# Side-chain changes in a minibinder against a Roseovarius UPF0102 protein

An isoleucine on one of the target's helices lay where both helices of the starting binder met its surface. The target was the UPF0102 protein ROA7745_01258 from Roseovarius, and the design was a 67-residue minibinder. All structures and outcomes here were computed, and none was measured at the bench.

Target sequence: MTGQTDINARSAAARARRDAGQRADLSGRSAEARVAAEYERMGYDLIETRWRGTGGEVDFIFAQGDLLVFTEVKKARSIDAAIRSLRTGQMQRIHRAASEYLAHAPNGQLSEVRFDLAAMDGSGHIQLIENAFGHF

Starting binder: MRRKTVPETAEDLIKLIEYVVRFLEEGGAGDPEAVETLLLMVKSNATYLLRRIREDARSGGSSRRRR

Predicted complex (target, then binder):
Amino acid sequence: MTGQTDINARSAAARARRDAGQRADLSGRSAEARVAAEYERMGYDLIETRWRGTGGEVDFIFAQGDLLVFTEVKKARSIDAAIRSLRTGQMQRIHRAASEYLAHAPNGQLSEVRFDLAAMDGSGHIQLIENAFGHF
Amino acid sequence: MRRKTVPETAEDLIKLIEYVVRFLEEGGAGDPEAVETLLLMVKSNATYLLRRIREDARSGGSSRRRR
């Protein structure tokens, strides 16, 4: 009883948090939720949201088999503007966050790694650019 | 569950290059840091496409030497 009830309560709380985030800020939080849904549709597992290390942060960490994907979400009026808004300094911070995450994870040093940009326009269209900043 | 295919990855590269063209057409050369960032993304994405192609060739290389 208690175990199933606790699992259901955690699931309901997770859904409530996602719903509240969409209502509170339709620009950034809505974009993140749509991007996460897109990755889950493609079969990726969501591992972390807004993961922060001491040297940087990243919007999402996904996994598929031995692959870990570090994804940054950018939303703007157009796909082109969203892509342009990702700066090299932020790319460097995401790489530092990824290195720290991999050092923390038990098998992180053996993982294949990919750094994605998920760009979204004002209509909610997503351009997913796999390995958009893999070597900086 | 399914990874993007090699052709699907190549289509993403085409779209990214089209974005670079539009950026330049709209006067983007006036922001050379932004142009550099976009071109670095093109390079990184293309490198991934090449890795995917090499993975496929390695998987089937023994049976396709004669091709």

That isoleucine, I83, belonged to a hydrophobic patch with target residues L86, M91, L117, I129 and A132, bordered by charged side chains and the target's C-terminal loop, E130 to F136. Each step changed the best binder so far, called the parent.

## Step 1: D12E/S44M

Binder D12, on helix 1, sat near the like-charged target E130. S44, on helix 2, hydrogen-bonded to the target backbone at N131 and G134 and rested against F133. Honestly, the D12E/S44M mutant looked like a large setback in the prediction. It could not be placed reliably on the target, and the pairing left the responsible change unclear. The starting design remained the parent.

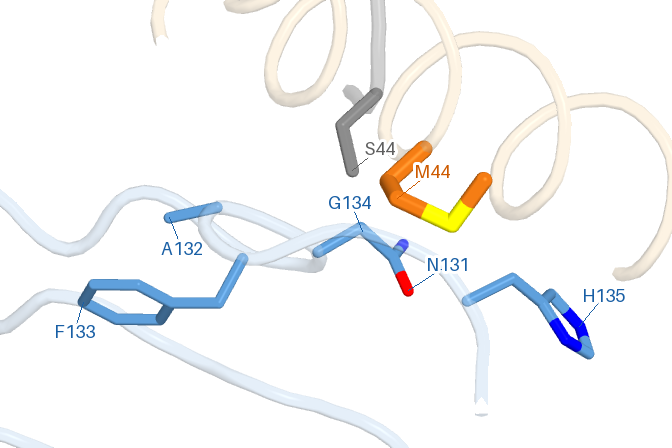
S44M beside target residues N131 to H135, with the old side chain gray, the new one orange and the target's residues blue. Throughout, dashed lines are the polar contacts of just the one model drawn; the text follows the consensus of the predictions, so the two can differ.

## Step 2: Y48R

Binder Y48, on helix 2, lay against target R114 and N131. Variant Y48R behaved as a severely compromised binder in the model, with no trustworthy placement. Putting a positive charge beside target R114 may have caused repulsion. The tyrosine stayed.

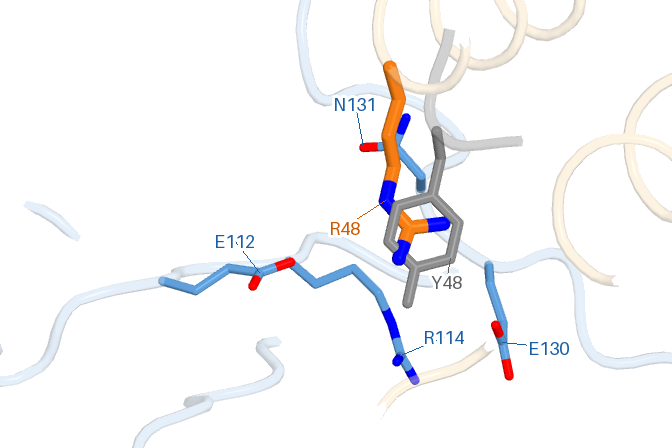
Y48R among target residues E112, R114, E130 and N131.

## Step 3: T37S

Binder T37, on helix 2, only grazed target L86, T88 and M91. In the prediction, T37S rendered the binder stickier toward the target, and the variant became the parent. The serine hydrogen-bonded to both the side chain and the backbone of target T88. Elsewhere, binder D31 gained a salt bridge to target R87, and binder D12 no longer sat close to target E130. Removing threonine's methyl group may have let the helix settle more comfortably against the target.

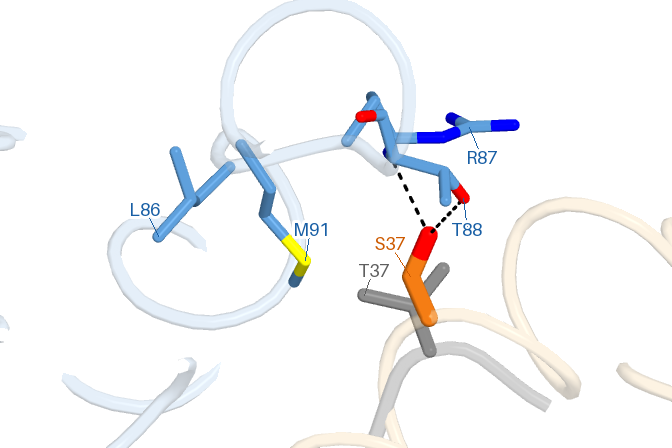
T37S beside target residues L86, R87, T88 and M91.

## Step 4: S37N

The parent's S37 made those hydrogen bonds to target T88. The S37N mutant looked like a wash in the model, so serine was retained. Asparagine gave up the bonds and leaned on target M91 instead. The T88 bonds therefore seemed replaceable, and what serine and asparagine shared, the lack of threonine's branch close to the backbone, may have mattered more.

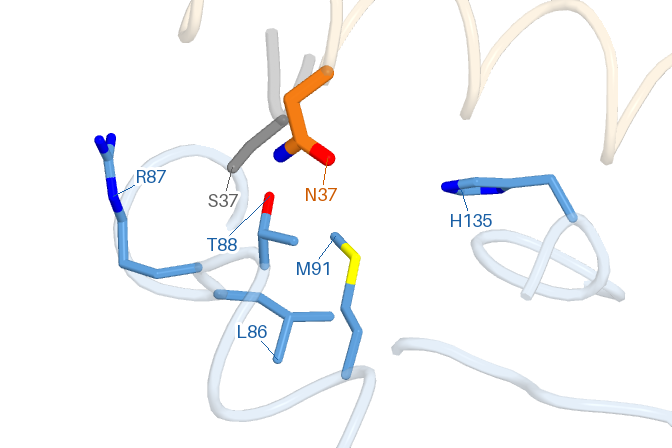
S37N with target residues L86, R87, T88, M91 and H135.

## Step 5: L38Y/T47F

On binder helix 2, L38 scarcely reached target I83 and R84, while T47 rested on target H135. Variant L38Y/T47F was predicted to be an improved binder, and both changes were carried forward. Y38 packed against target I83 and R84 and hydrogen-bonded to the backbone of D80, while F47 kept the contact with H135. Tyrosine plausibly filled space that leucine left open, and phenylalanine offered the histidine an aromatic face, but neither change was tested alone.

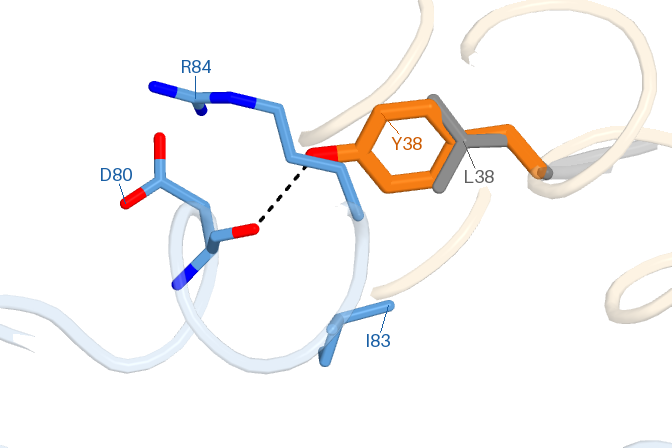
L38Y beside target residues D80, I83 and R84.

## Step 6: Y38R

Binder Y38 now held its ring against target I83 and R84 and its hydroxyl toward the D80 backbone. As modelled, Y38R rendered the binder far less sticky toward the target, and it was dropped. No dependable complex emerged. Arginine probably suited this spot poorly because it removed the ring and brought a positive charge next to target R84.

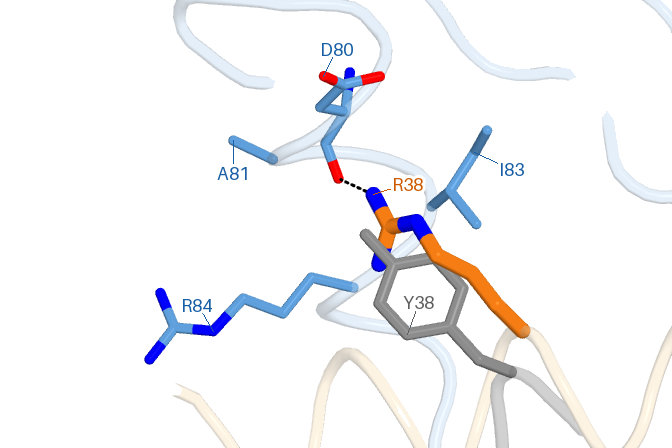
Y38R with target residues D80, A81, I83 and R84.

## Step 7: M41I

Binder M41 reached from helix 2 into the hydrophobic patch, touching target I83, L86, M91, L117 and A132. Honestly, the M41I mutant looked like a draw in the prediction, and methionine stayed. The shorter isoleucine touched only M91 and A132, but binder L40 gained packing against target T88, and binder Y38 and S44 added hydrogen bonds. Those gains may have offset the lost reach.

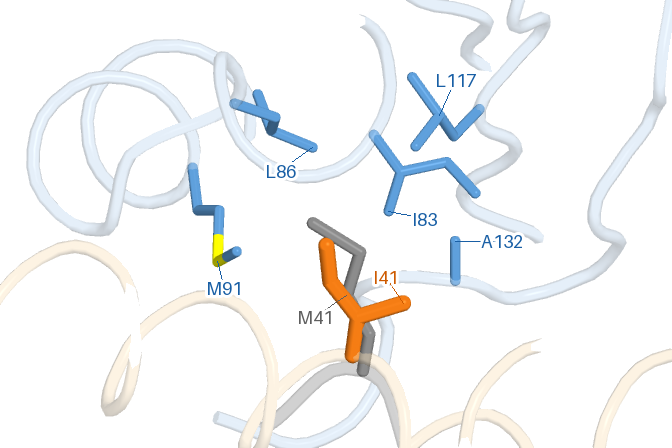
M41I among target residues I83, L86, M91, L117 and A132.

## Step 8: S44M

In this parent, binder S44 nestled against target F133 and H135 and hydrogen-bonded to the backbone of G134 and H135. Variant S44M behaved as a badly compromised binder in the model, lacking any reliable placement, and was discarded. Methionine has no hydroxyl for those bonds and was probably too large to fit against the loop. This change alone could thus have explained step 1, leaving the effect of D12E unknown.

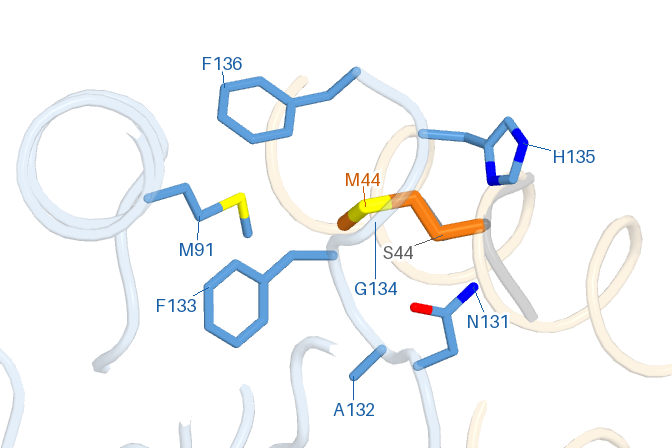
S44M laid onto the parent's pose, with target residues M91 and N131 to F136.

## Step 9: N45V

Binder N45, on helix 2, hydrogen-bonded to the backbone of target E130. N45V made the binder stickier in the prediction and joined the parent. Valine itself only brushed target I129 to A132, but binder S44 gained a hydrogen bond to the target N131 backbone, and binder L40 met target T88. Some contacts went too, including the bond from binder S37 to the T88 side chain. A small nonpolar residue may have been easier to bury here than an amide, though the contacts did not clearly explain the gain.

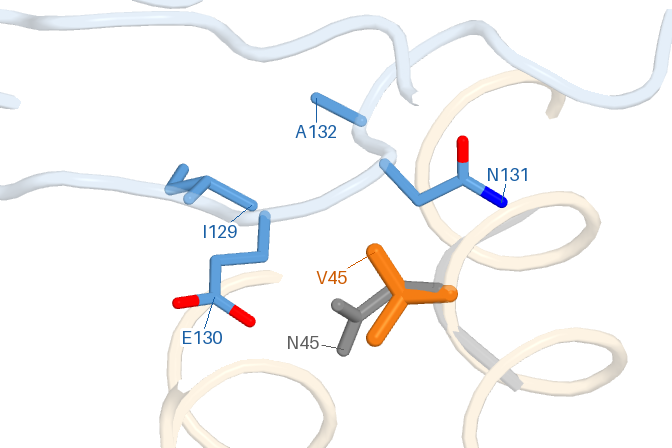
N45V beside target residues I129, E130, N131 and A132.

## Step 10: Y19S/M41Y

Binder Y19, on helix 1, covered target I79, D80 and I83 and hydrogen-bonded to Q127, while binder M41 occupied the hydrophobic patch. The Y19S/M41Y mutant looked like a long slide backward in the model and was set aside. S19 made only a hydrogen bond to target D80. Y41 kept methionine's packing partners and added bonds to the target backbone at I83 and L86. Lost packing at position 19, crowding at 41, or both could have outweighed the new bonds.

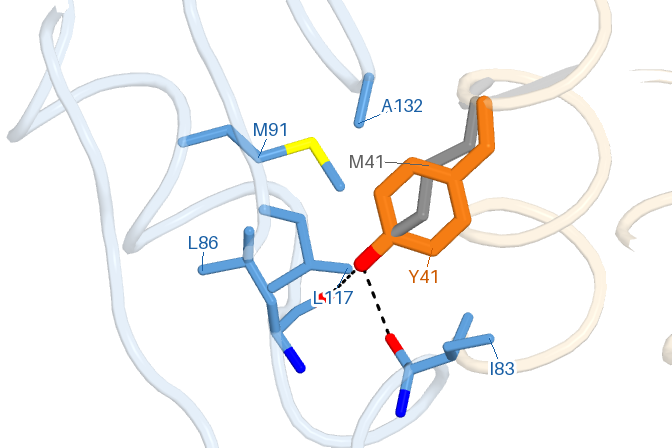
M41Y among target residues I83, L86, M91, L117 and A132.

## Step 11: L16F

Binder L16, on helix 1, touched target I83 and I129. Variant L16F was computed to be a weaker binder, so leucine remained. Phenylalanine met the same isoleucines, and the contacts gave no clear reason for the loss. A broad, rigid ring may simply have fitted them less well.

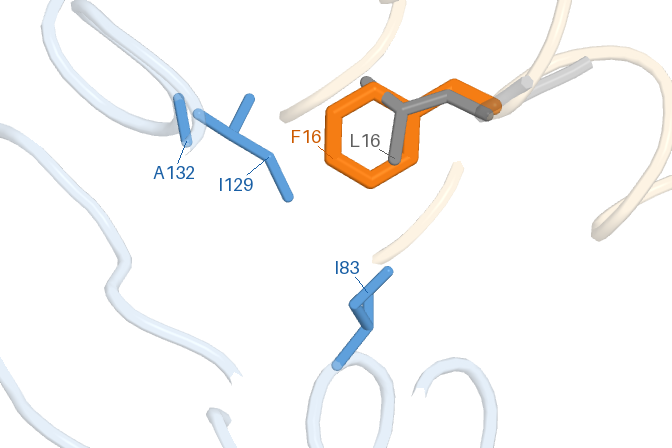
L16F with target residues I83, I129 and A132.

## Step 12: Y48D

Binder Y48 lay against target R114, E130 and N131 and hydrogen-bonded to E130. In the prediction, Y48D left the binder about as sticky as before, and the parent stood. Aspartate touched and hydrogen-bonded to target N131, while binder R52 gained a salt bridge to target E130. The ring was apparently dispensable. Together with step 2, although the parents differed, this suggested that the neighborhood of target R114 accepted negative charge more readily than positive.

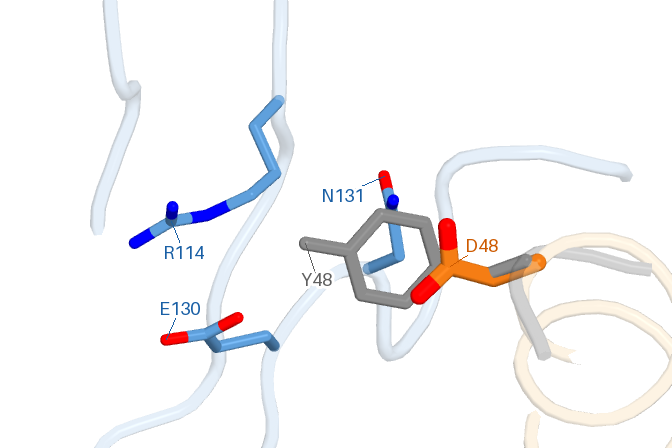
Y48D beside target residues R114, E130 and N131.

## Step 13: Y19E

Binder Y19 spanned target I79, D80 and I83, with a hydrogen bond to Q127. Honestly, the Y19E mutant looked like a setback in the model, and it was not kept. Glutamate made only glancing contact with target D80 and I83. It probably suffered both from losing the ring's packing and from sharing the charge of D80.

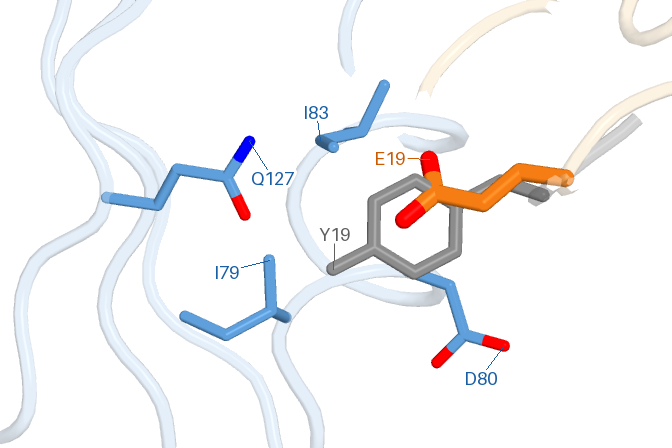
Y19E with target residues I79, D80, I83 and Q127.

## Step 14: Y19R/A34Y

Binder Y19 still had those contacts, and A34, early in helix 2, touched target R84. Variant Y19R/A34Y behaved as a compromised binder in the prediction, leaving the parent in place. R19 kept tyrosine's partners and added a salt bridge to target D80, while Y34 packed against target R84 and R87 and hydrogen-bonded to R87. However, binder D31 lost its salt bridge to R87, and binder S37 and Y38 lost bonds to the target backbone. The new contacts may have displaced more useful ones, but neither change could be blamed alone.

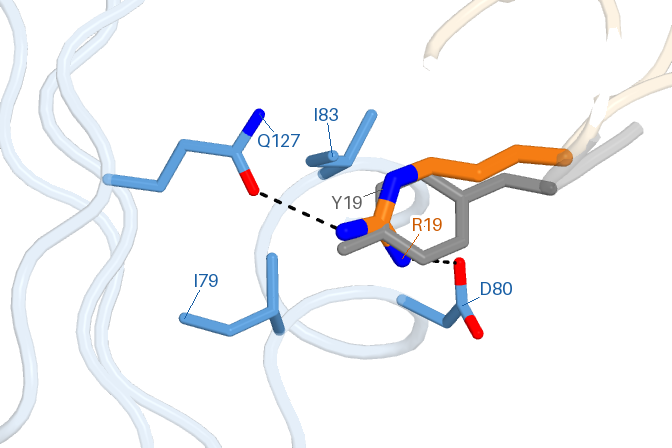
Y19R beside target residues I79, D80, I83 and Q127.

## Step 15: K15R/E36A

Binder K15, on helix 1, skimmed target Q127, and E36, on helix 2, skimmed target T88. As modelled, K15R/E36A rendered the binder neither noticeably more nor less sticky, and the pair was not adopted. R15 settled against Q127, A36 had no lasting contact, and binder E33 lost its salt bridge to target R87. Both positions seemed peripheral, although opposing effects could have cancelled.

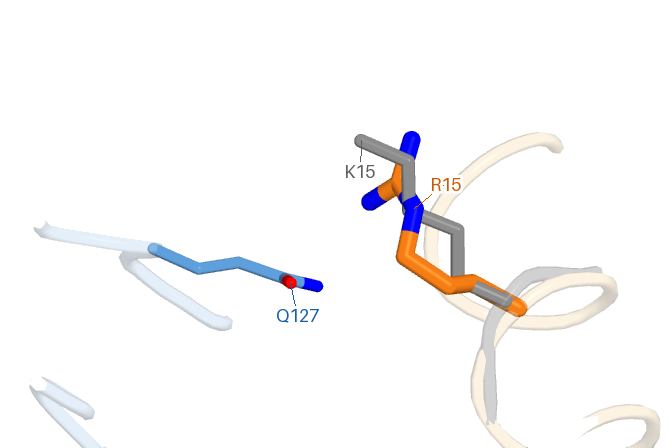
K15R next to target residue Q127.

## Step 16: K43R

Binder K43, on helix 2, leaned on target H135. The K43R mutant looked like a wash in the prediction, and lysine stayed. Arginine touched the same histidine, so either long, positive side chain seemed able to serve.

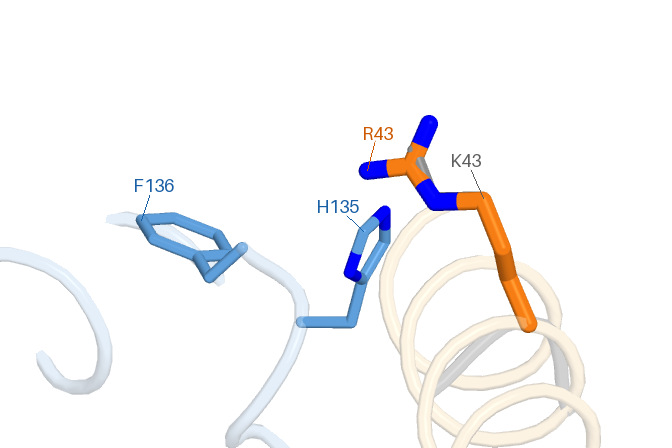
K43R with target residues H135 and F136.

## Step 17: E36D

Binder E36 made only faint contact with target T88. Variant E36D behaved in the model as a binder roughly equivalent to the parent, which was retained. Aspartate also just grazed T88, and shortening so lightly engaged a side chain while keeping its charge probably disturbed little.

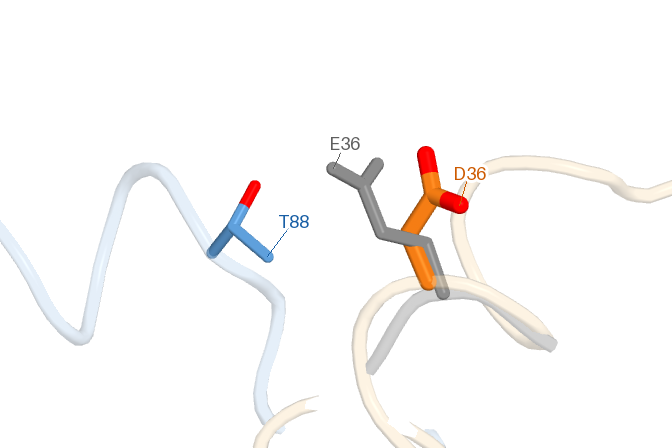
E36D next to target residue T88.

## Step 18: K15Y

Binder K15 lay just within reach of target Q127. In the prediction, K15Y rendered the binder less sticky toward the target, and it was rejected. Tyrosine found new packing against target I79 and I83, so the contacts did not explain the decline. It may have crowded a surface that binder Y19 already covered.

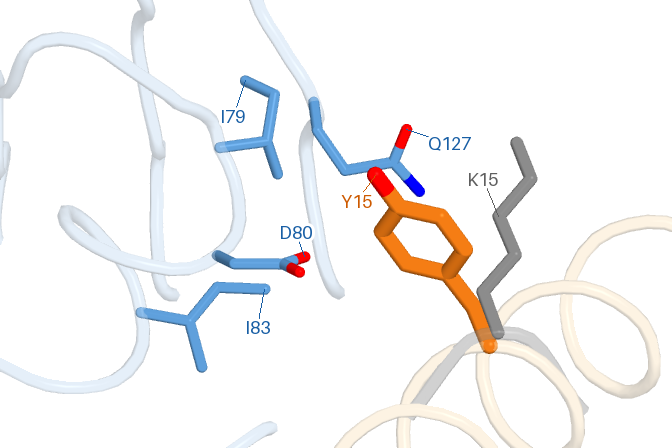
K15Y among target residues I79, D80, I83 and Q127.

## The resulting design: T37S/L38Y/N45V/T47F

The best design overall was the parent established in step 9. It was predicted to bind far better than the start, with a confidently modelled interface.

Final binder: MRRKTVPETAEDLIKLIEYVVRFLEEGGAGDPEAVESYLLMVKSVAFYLLRRIREDARSGGSSRRRR

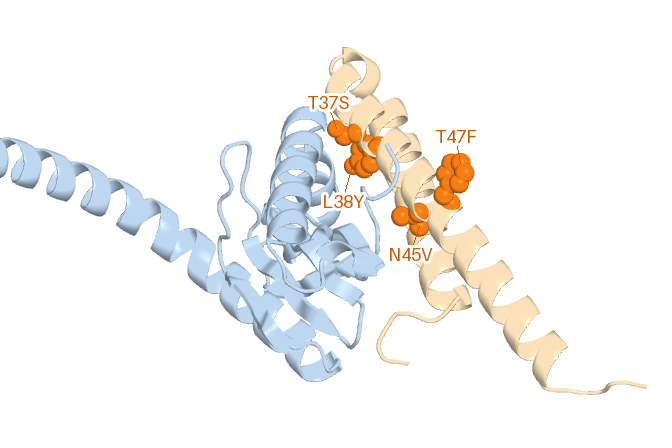
The whole final complex, with the target pale blue, the binder pale orange and the side chains that differ from the start as orange spheres.

## What this target wants from a binder

The predictions favored covering the hydrophobic patch around target I83 with binder L16, Y19, Y38 and M41. Leucine was preferred over phenylalanine at 16, and tyrosine over glutamate at 19 and over arginine at 38. Position 41 accepted either methionine or isoleucine. Y38 earned its place together with F47, which lay against target H135.

Elsewhere along helix 2, the predictions favored compact side chains: serine or asparagine at 37, valine at 45, and especially serine at 44, bonded to the backbone of the target's C-terminal loop. Binder positions 36 and 43 tolerated conservative changes, and 48 took tyrosine or aspartate.

The predictions argued most strongly against methionine at 44, arginine at 38 or 48 near target R84 or R114, and the Y19S/M41Y pair. They also disfavored tyrosine at 15 and the Y19R/A34Y pair, where new contacts came with weaker expected binding.